# Nanobody mutants against a phage head-tail connector protein

Target, phage head-tail connector protein: MDMIELFKASVPEENSEELIMQYLDTAQSIILAHRFPFGTDRTEVEPQYKGLQLRIAIDLYNKRGAEGEKAHSENGVSRTYESSWVSQQLLDEIVPKAEVL

Starting nanobody, numbered sequentially along the chain: QVQLVESGGGLVQPGGSLRLSCAASGSIESLLTVGWYRQAPGEQRESVASMLDNGTTNYADSVKGRFTISRDNAKNTVALQMNSLKPEDTAVYYCHALRDYGDEFYQYWGQGTQVTVSS

Predicted complex (target, then binder):
Amino acid sequence: MDMIELFKASVPEENSEELIMQYLDTAQSIILAHRFPFGTDRTEVEPQYKGLQLRIAIDLYNKRGAEGEKAHSENGVSRTYESSWVSQQLLDEIVPKAEVL
Amino acid sequence: QVQLVESGGGLVQPGGSLRLSCAASGSIESLLTVGWYRQAPGEQRESVASMLDNGTTNYADSVKGRFTISRDNAKNTVALQMNSLKPEDTAVYYCHALRDYGDEFYQYWGQGTQVTVSS
């Protein structure tokens, strides 16, 4: 089952697979940064964090209109979806870990 | 396992209303997403309405303002109120649920209920 399809199940109005992948990639980067605060060469989250990746991606998507129109100047398009916009309850599910490369 | 059973489909004139219901065999509060898909003959199945476990709802642009998804935790059901129906809403409507087991996702589908909007 592919993450784009799962995202579309939860967000029926979004048809751009490119945009969906941007939200999924941003969510993945957020998880990896919190999971491995000292760095990692991983490009994908561990299997147990795939559910969280989807939830964070949807959370970012549902908040996009408020941030893009009101309070935030554009510093960079993809960077407006940083961890400060994600519900703290979702971020709290990430357990930090040191990884030996 | 979750089993989903739809009801409430039928024949209705343009501008009419129908209310679809989906009974679930397990608690719908534990599912990541519950929702409705539809499929017209010769077309791909499309998502039309969803509700996340936190209560957030999302709708396809084609049904916004006309369709309302809801749930009844006491009856363990998901409903789709369909108003101002149009001929293009004619389809088989499927109840759908998504469960997150942590390291894998499961989809569950009802058998579908026919909605026909015709003058």
């Amino acid at each position: 089952m592919d993450m784009i399809e799962l995202f579309k199940a939860s967000v029926p109005e979004e048809n751009s697979e490119e945009l969906i992948m941007q939200y999924l990639d941003t969510a993945q980067s957020i998880i990896l940064a919190h999971r491995f605060p000292f760095g990692t060469d991983r490009t994908e989250v561990e299997p147990q964090y795939k559910g969280l990746q989807l939830r964070i991606a949807i959370d970012l998507y549902n908040k996009r209109g408020a941030e893009g129109e009101k309070a935030h100047s554009e510093n960079g398009v993809s960077r407006t979806y940083e961890s400060s916009w994600v519900s703290q309850q979702l971020l709290d599910e990430i357990v930090p870990k040191a990884e030996v490369l | 396992q979750v089993q989903l059973v739809e009801s409430g489909g039928g024949l209705v004139q343009p501008g009419g209303s129908l209310r679809l219901s989906c009974a679930a065999s397990g608690s719908i509060e534990s599912l990541l997403t519950v929702g409705w898909y539809r499929q017209a003959p010769g077309e791909q199945r499309e998502s039309v309405a969803s509700m996340l476990d936190n209560g957030t709802t999302n709708y396809a642009d084609s049904v916004k303002g006309r369709f309302t998804i809801s749930r009844d935790n006491a009856k363990n059901t998901v409903a789709l109120q369909m108003n101002s129906l149009k001929p293009e809403d004619t389809a088989v409507y499927y109840c759908h649920a998504l469960r997150d087991y942590g390291d894998e996702f499961y989809q569950y589908w009802g058998q579908g209920t026919q909605v026909t909007v015709s003058s």

All structures and binding outcomes here were computed, and none was measured.

## 1. Asp103 to Leu and Phe105 to Leu

Swapping Asp103 to Leu and Phe105 to Leu, both in CDR3, was predicted to weaken binding. In the parent, Asp103 only grazed the target's Pro47 and Gln48, while Phe105 lay against its helical residues Leu6, Lys50, Gly51 and Leu54. The mutant had no reliable pose, so neither swap could be singled out, and the parent stayed.

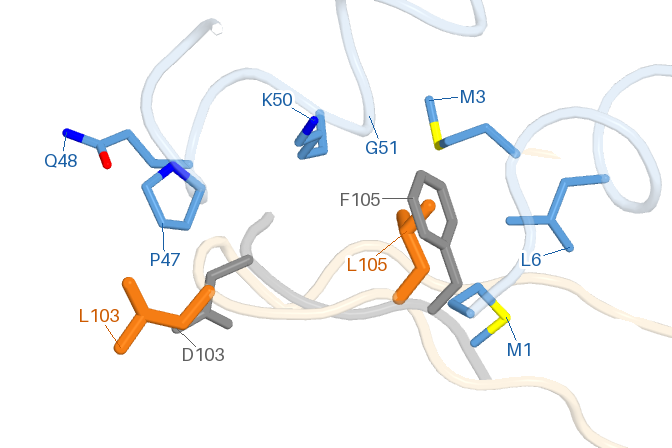
Asp103 to Leu and Phe105 to Leu near target Leu6, Pro47, Gln48, Lys50 and Gly51, with old side chains gray, new ones orange and target residues blue. Only one of the repeated predictions is pictured each time, with dashes for its possible hydrogen bonds; the discussion ignores those that don't recur across predictions.

## 2. Leu98 to Tyr and Asp103 to Leu

With Leu98 to Tyr and Asp103 to Leu in CDR3, the mutant ranked far lower. Leu98 had made a hydrophobic contact with the target's Leu6, and Asp103 had sat at the edge of the site. No dependable placement emerged to show what the new side chains did. Both swaps were dropped.

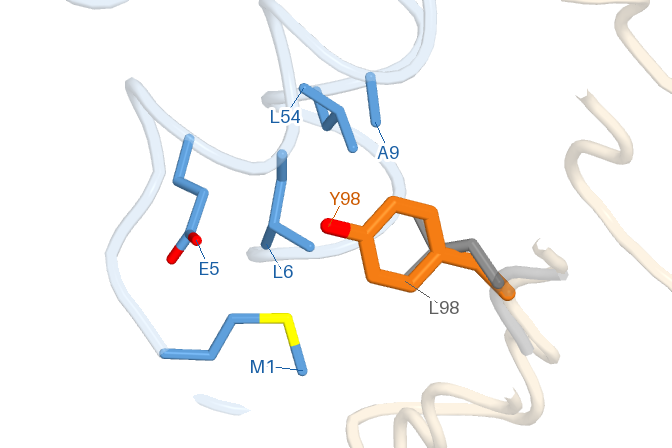
Leu98 to Tyr, laid onto the parent's pose, near target Leu6, Ala9 and Leu54.

## 3. Leu31 to Met and Phe105 to Leu

Leu31 to Met in CDR1, paired with Phe105 to Leu, left predicted binding about the same. Neither residue at 31 held a steady target contact. Leu105 kept the target's Leu6, Lys50 and Gly51, trading Leu54 for Met1. The binder's Gln107 picked up target Leu6, but its Asp100 lost a salt bridge to target Arg55. Gains and losses may have cancelled, and the parent was retained.

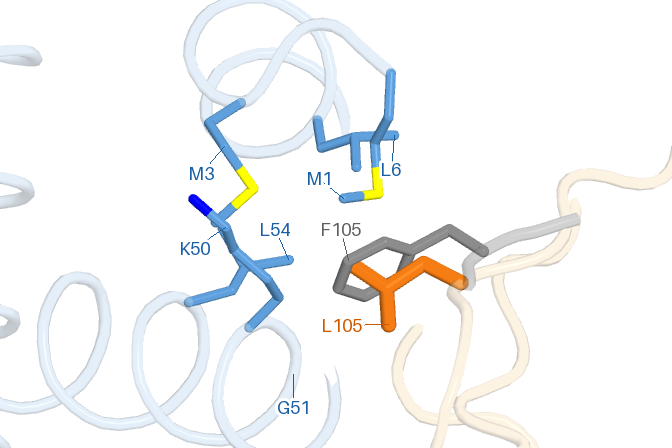
Phe105 to Leu among target Met1, Leu6, Lys50, Gly51 and Leu54.

## 4. Leu98 to Tyr

On its own, Leu98 to Tyr was predicted to impair binding. The leucine had rested on the target's Leu6, and the tyrosine mutant could not be docked with confidence. The larger, more polar side chain apparently did not suit this parent, though there were no contacts to show why. Leu98 remained.

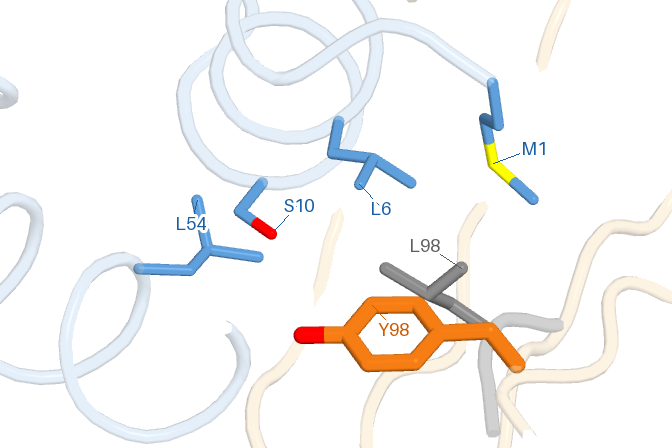
Leu98 to Tyr, overlaid on the parent's pose, beside target Leu6, Ser10 and Leu54.

## 5. Asp103 to Tyr

Asp103 to Tyr ranked level with the parent. Where the aspartate had brushed the target's loop residues Pro47 and Gln48, the ring settled against Gln48. Trading a charge for an aromatic contact seemed to matter little at this peripheral spot, and the swap was not kept.

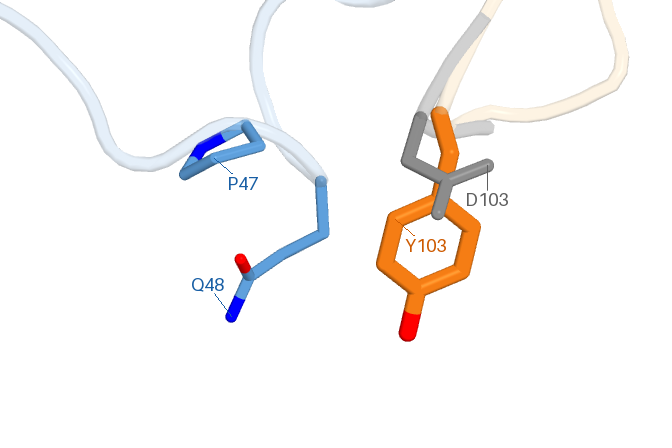
Asp103 to Tyr next to target Pro47 and Gln48.

## 6. Leu32 to Tyr

The CDR1 swap Leu32 to Tyr was predicted to strengthen binding. Leucine had touched the target's Arg55, whereas tyrosine reached both Arg55 and Ile58, about a helical turn apart. An aromatic ring can lie along an arginine while covering a hydrophobic neighbour, which probably helped.

Elsewhere, the binder's Thr33 packed against target Ser10, and its Asn58 exchanged a hydrogen bond to target Glu13 for one to the Ser10 backbone. Binder Phe105 lost touch with target Lys50. This mutant became the parent.

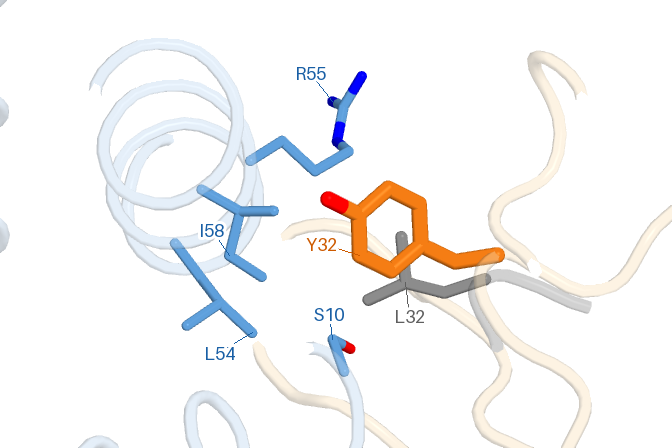
Leu32 to Tyr with target Ser10, Leu54, Arg55 and Ile58.

## 7. Leu98 to Tyr and Phe105 to Leu

Combining Leu98 to Tyr with Phe105 to Leu was predicted to weaken binding greatly. Tyr98 kept the target's Leu6 and added Leu54 and a hydrogen bond to Ser10. Leu105, however, gave up Leu54 for Met1. Although binder Gln107 gained target Leu6, the backbone hydrogen bond between binder Gly102 and target Gly51 disappeared. CDR3 may have been seated less well despite the tyrosine's new contacts. Neither swap was carried forward.

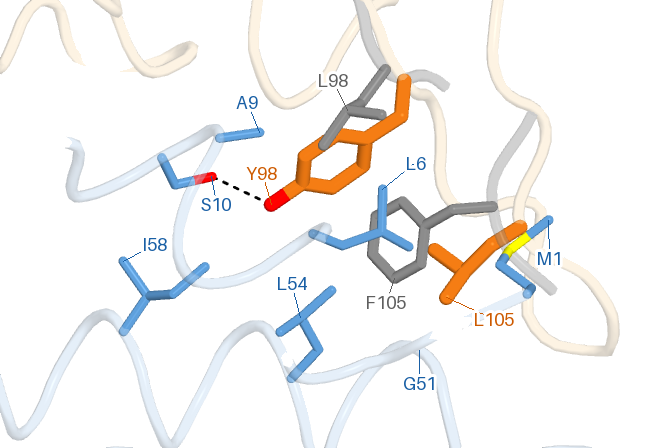
Leu98 to Tyr and Phe105 to Leu near target Met1, Leu6, Ser10, Gly51 and Leu54.

## 8. Asp100 to Gly

Asp100 to Gly, in CDR3, ranked lower. The aspartate had rested on the target's Gly51 and formed a salt bridge with Arg55. Glycine offered only a backbone hydrogen bond to Arg55, and the bond from binder Gly102 to Gly51 was lost. Removing the charge and loosening the loop could both have contributed. The parent kept Asp100.

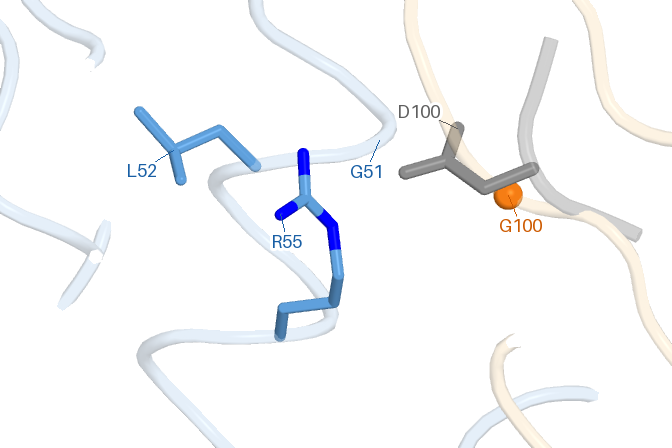
Asp100 to Gly beside target Gly51, Leu52 and Arg55.

## 9. Asp103 to Leu and Phe105 to Leu

In the Tyr32 parent, Asp103 to Leu with Phe105 to Leu was predicted to impair binding severely. Leu103 sat more firmly on the target's Pro47 and Gln48 than aspartate had, and Leu105 retained Leu6, Gly51 and Leu54. Binder Gln107 also reached Leu6. Yet binder Ser50 left target Pro12, and the backbone bond from binder Gly102 to target Gly51 broke again. The cost seemed to lie beyond the swapped side chains, and the pair was discarded.

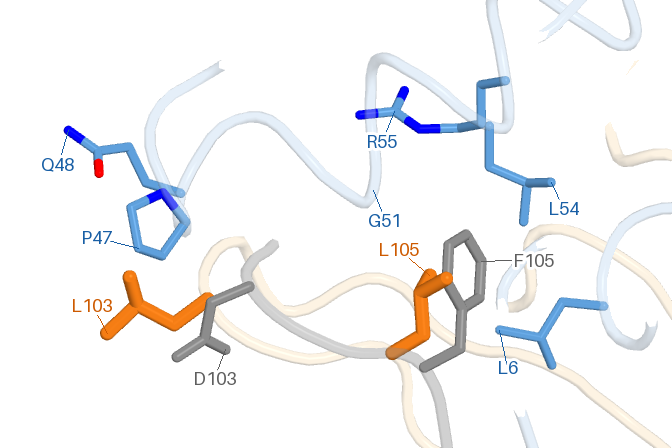
Asp103 to Leu and Phe105 to Leu with target Leu6, Pro47, Gln48, Gly51 and Leu54.

## 10. Leu31 to Met and Leu98 to Tyr

Leu31 to Met together with Leu98 to Tyr ranked far higher. Position 31 still had no steady contact. Leu98 had touched only the target's Leu6, but Tyr98 packed against Leu6, Ala9 and Leu54 and hydrogen-bonded to Ser10 and the Leu6 backbone. Such a mixed surface plausibly suited a ring tipped with a hydroxyl. The binder also gained a hydrogen bond from Ser47 to the target's Lys8 backbone, and packing from Leu52 to target Ser10 and from Phe105 to target Met3.

Tyr98 had fared poorly in mutants 2, 4 and 7, so any benefit presumably depended on its company, here Met31, Tyr32 and Phe105. Neither swap could take sole credit, and both entered the new parent.

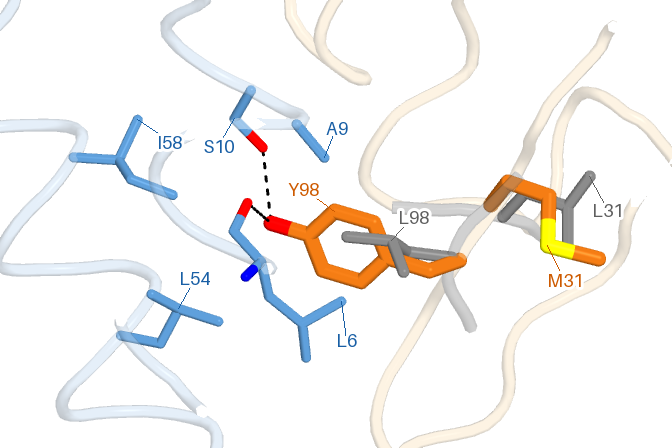
Leu31 to Met and Leu98 to Tyr, shown with target Leu6, Ala9, Ser10 and Leu54.

## 11. Asn58 to Thr and Gly102 to His

Predicted binding weakened sharply with Asn58 to Thr in CDR2 and Gly102 to His in CDR3. Asn58 had hydrogen-bonded to the target's Ser10 backbone, while the shorter threonine merely skimmed Ser10 through Glu13 and Asn62. His102 lost glycine's backbone bond to target Gly51 and found no steady replacement, perhaps because that close approach left little room for a side chain. The pose shifted, and binder Gln107 left target Met1. Either swap could have been responsible, and neither was kept.

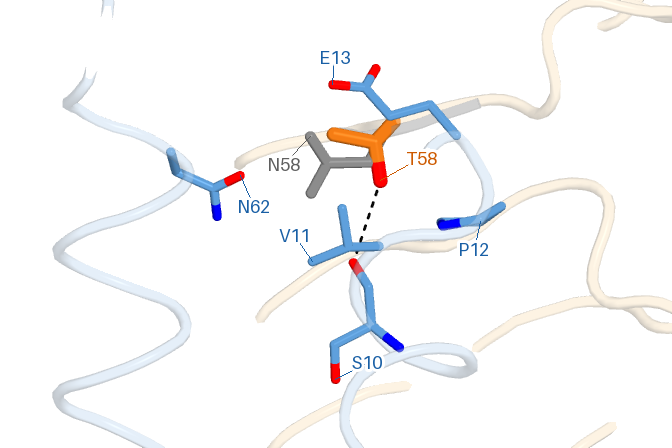
Asn58 to Thr near target Ser10, Val11, Pro12, Glu13 and Asn62.

## 12. Ser50 to Gly

The single CDR2 swap Ser50 to Gly ranked much lower. Serine had hydrogen-bonded to the target's Ser10 backbone and nestled against Ser10 and Pro12, where a helix gives way to a loop. The mutant's pose was uncertain, suggesting that this small polar side chain helped to locate the binder. Ser50 stayed.

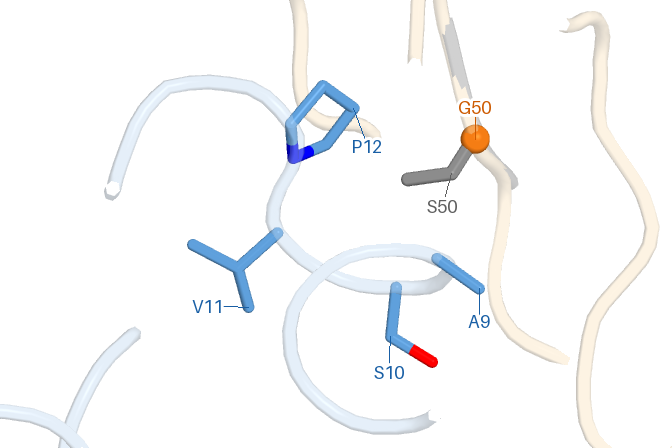
Ser50 to Gly, placed on the parent's pose, by target Ala9, Ser10, Val11 and Pro12.

## 13. Asp100 to Gln

Asp100 to Gln was predicted to impair binding heavily. Glutamine still touched the target's Gly51 but, being neutral, could not keep the salt bridge to Arg55. Binder Gly102 lost its bond to Gly51, and binder Phe105 lost target Met3. Taken with the glycine mutant, this suggested that aspartate both paired with the arginine and steadied CDR3. The parent was unchanged.

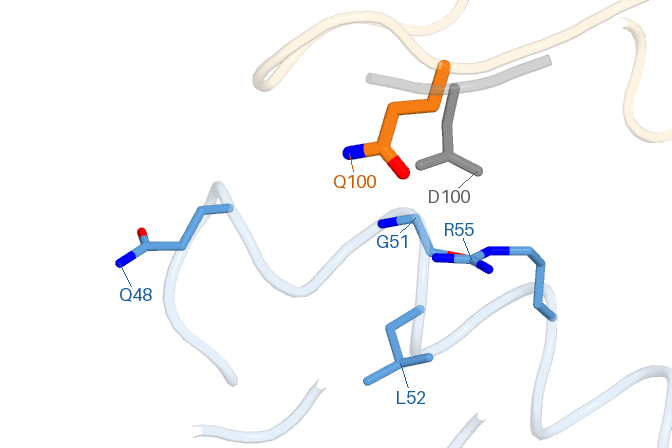
Asp100 to Gln with target Gln48, Gly51, Leu52 and Arg55.

## 14. Thr33 to Ser and Leu52 to Ile

Thr33 to Ser in CDR1 and Leu52 to Ile in CDR2 were together predicted to improve binding. Ser33 kept the hydrogen bond to the target's Ser10 but lost threonine's packing there. Leu52 had also leaned on Ser10, while Ile52 only lightly touched Ser10, Ile58 and Asn62.

Less crowding around Ser10 may have let the binder resettle. Its Thr56 now packed against target Asn62, its Asn58 hydrogen-bonded to the same residue, and its framework Ser47 met target Ala9. In exchange, Ser47 lost its bond to the target's Lys8 backbone, and binder Ala60 left target Pro12. The swaps were not tested separately, and both passed into the new parent.

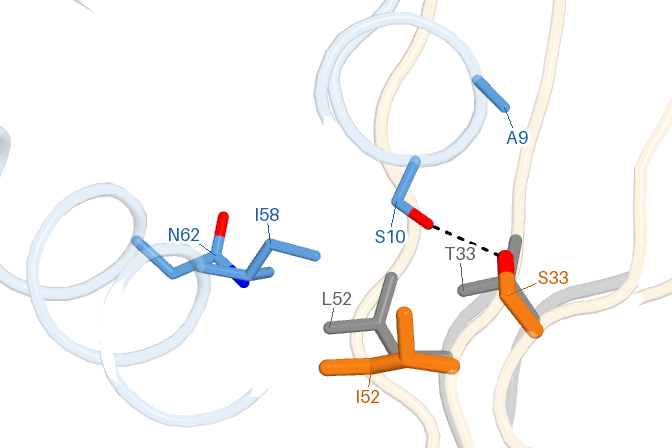
Thr33 to Ser and Leu52 to Ile around target Ala9, Ser10, Ile58 and Asn62.

## 15. Ser50 to Pro and Asp100 to Leu

A mutant carrying Ser50 to Pro and Asp100 to Leu ranked far below the parent. No trustworthy pose was found. Proline lacks the hydroxyl available to bond to the target's Ser10 backbone, and leucine cannot form a salt bridge with target Arg55. Earlier single swaps at each position had also ranked lower, so both may have contributed. They were dropped.

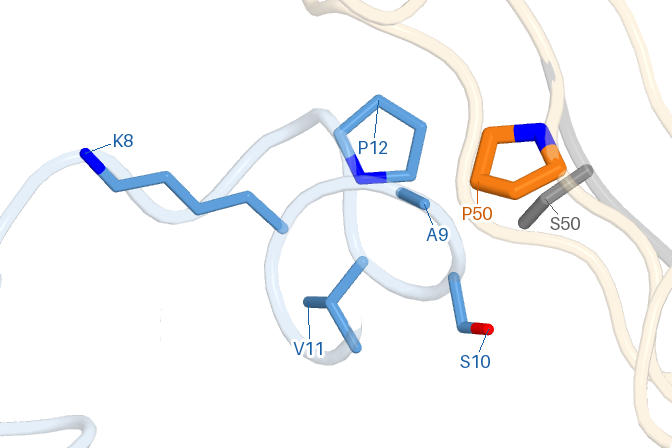
Ser50 to Pro, superimposed on the parent's pose, near target Ala9, Ser10, Val11 and Pro12.

## 16. Tyr32 to Glu

Tyr32 to Glu was predicted to weaken binding drastically. The ring had covered the target's Arg55 and Ile58, and the mutant had no well-defined pose. Glutamate might in principle pair with arginine, but the order of Tyr over Leu over Glu suggested that this position needed broad packing more than charge. Tyr32 was retained.

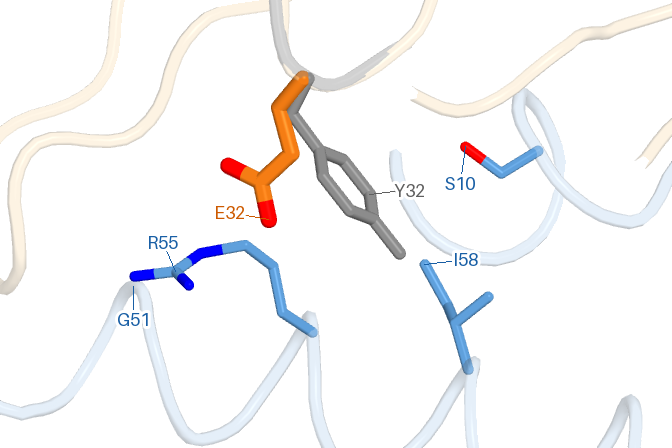
Tyr32 to Glu, laid onto the parent's pose, near target Ser10, Gly51, Arg55 and Ile58.

## The final design

The best design was mutant 14, which carried Leu31 to Met, Leu32 to Tyr, Thr33 to Ser, Leu52 to Ile and Leu98 to Tyr. It ranked far higher than the start, and its interface was predicted with confidence.

Final nanobody: QVQLVESGGGLVQPGGSLRLSCAASGSIESMYSVGWYRQAPGEQRESVASMIDNGTTNYADSVKGRFTISRDNAKNTVALQMNSLKPEDTAVYYCHAYRDYGDEFYQYWGQGTQVTVSS

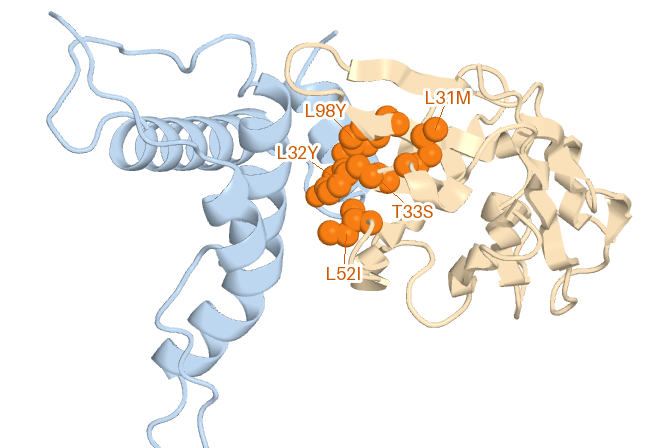
The whole final complex, with the target pale blue, the binder pale orange and side chains that differ from the start as orange spheres.

## What this target wants from a binder

The predictions favored aromatic side chains on the target's helices: binder Tyr32 across Arg55 and Ile58, and binder Phe105 over Met3, Leu6, Gly51 and Leu54. Binder Tyr98 added packing and hydrogen bonds around target Leu6 and Ser10, but ranked higher only alongside Met31, Tyr32 and Phe105.

Around the target's Ser10, they favored compact hydrogen-bonding residues at binder positions 33, 50 and 58, with Asn58 also reaching target Asn62. Ser33 was favored as a pair with Ile52, while framework Tyr37 and Ser47 lay against target Ala9. In CDR3, the preferred arrangement had Asp100 paired with target Arg55 and Gly102 bonded to the target's Gly51 backbone.

The predictions argued against an acid at binder position 32, removing the hydroxyl at 50 or the charge at 100, and swapping Asn58 to Thr together with Gly102 to His. No mutant with Leu105 ranked higher, and extra packing at 103 brought no gain. Every mutant seen to lose the backbone bond between binder Gly102 and target Gly51 ranked lower, even when it made new contacts elsewhere.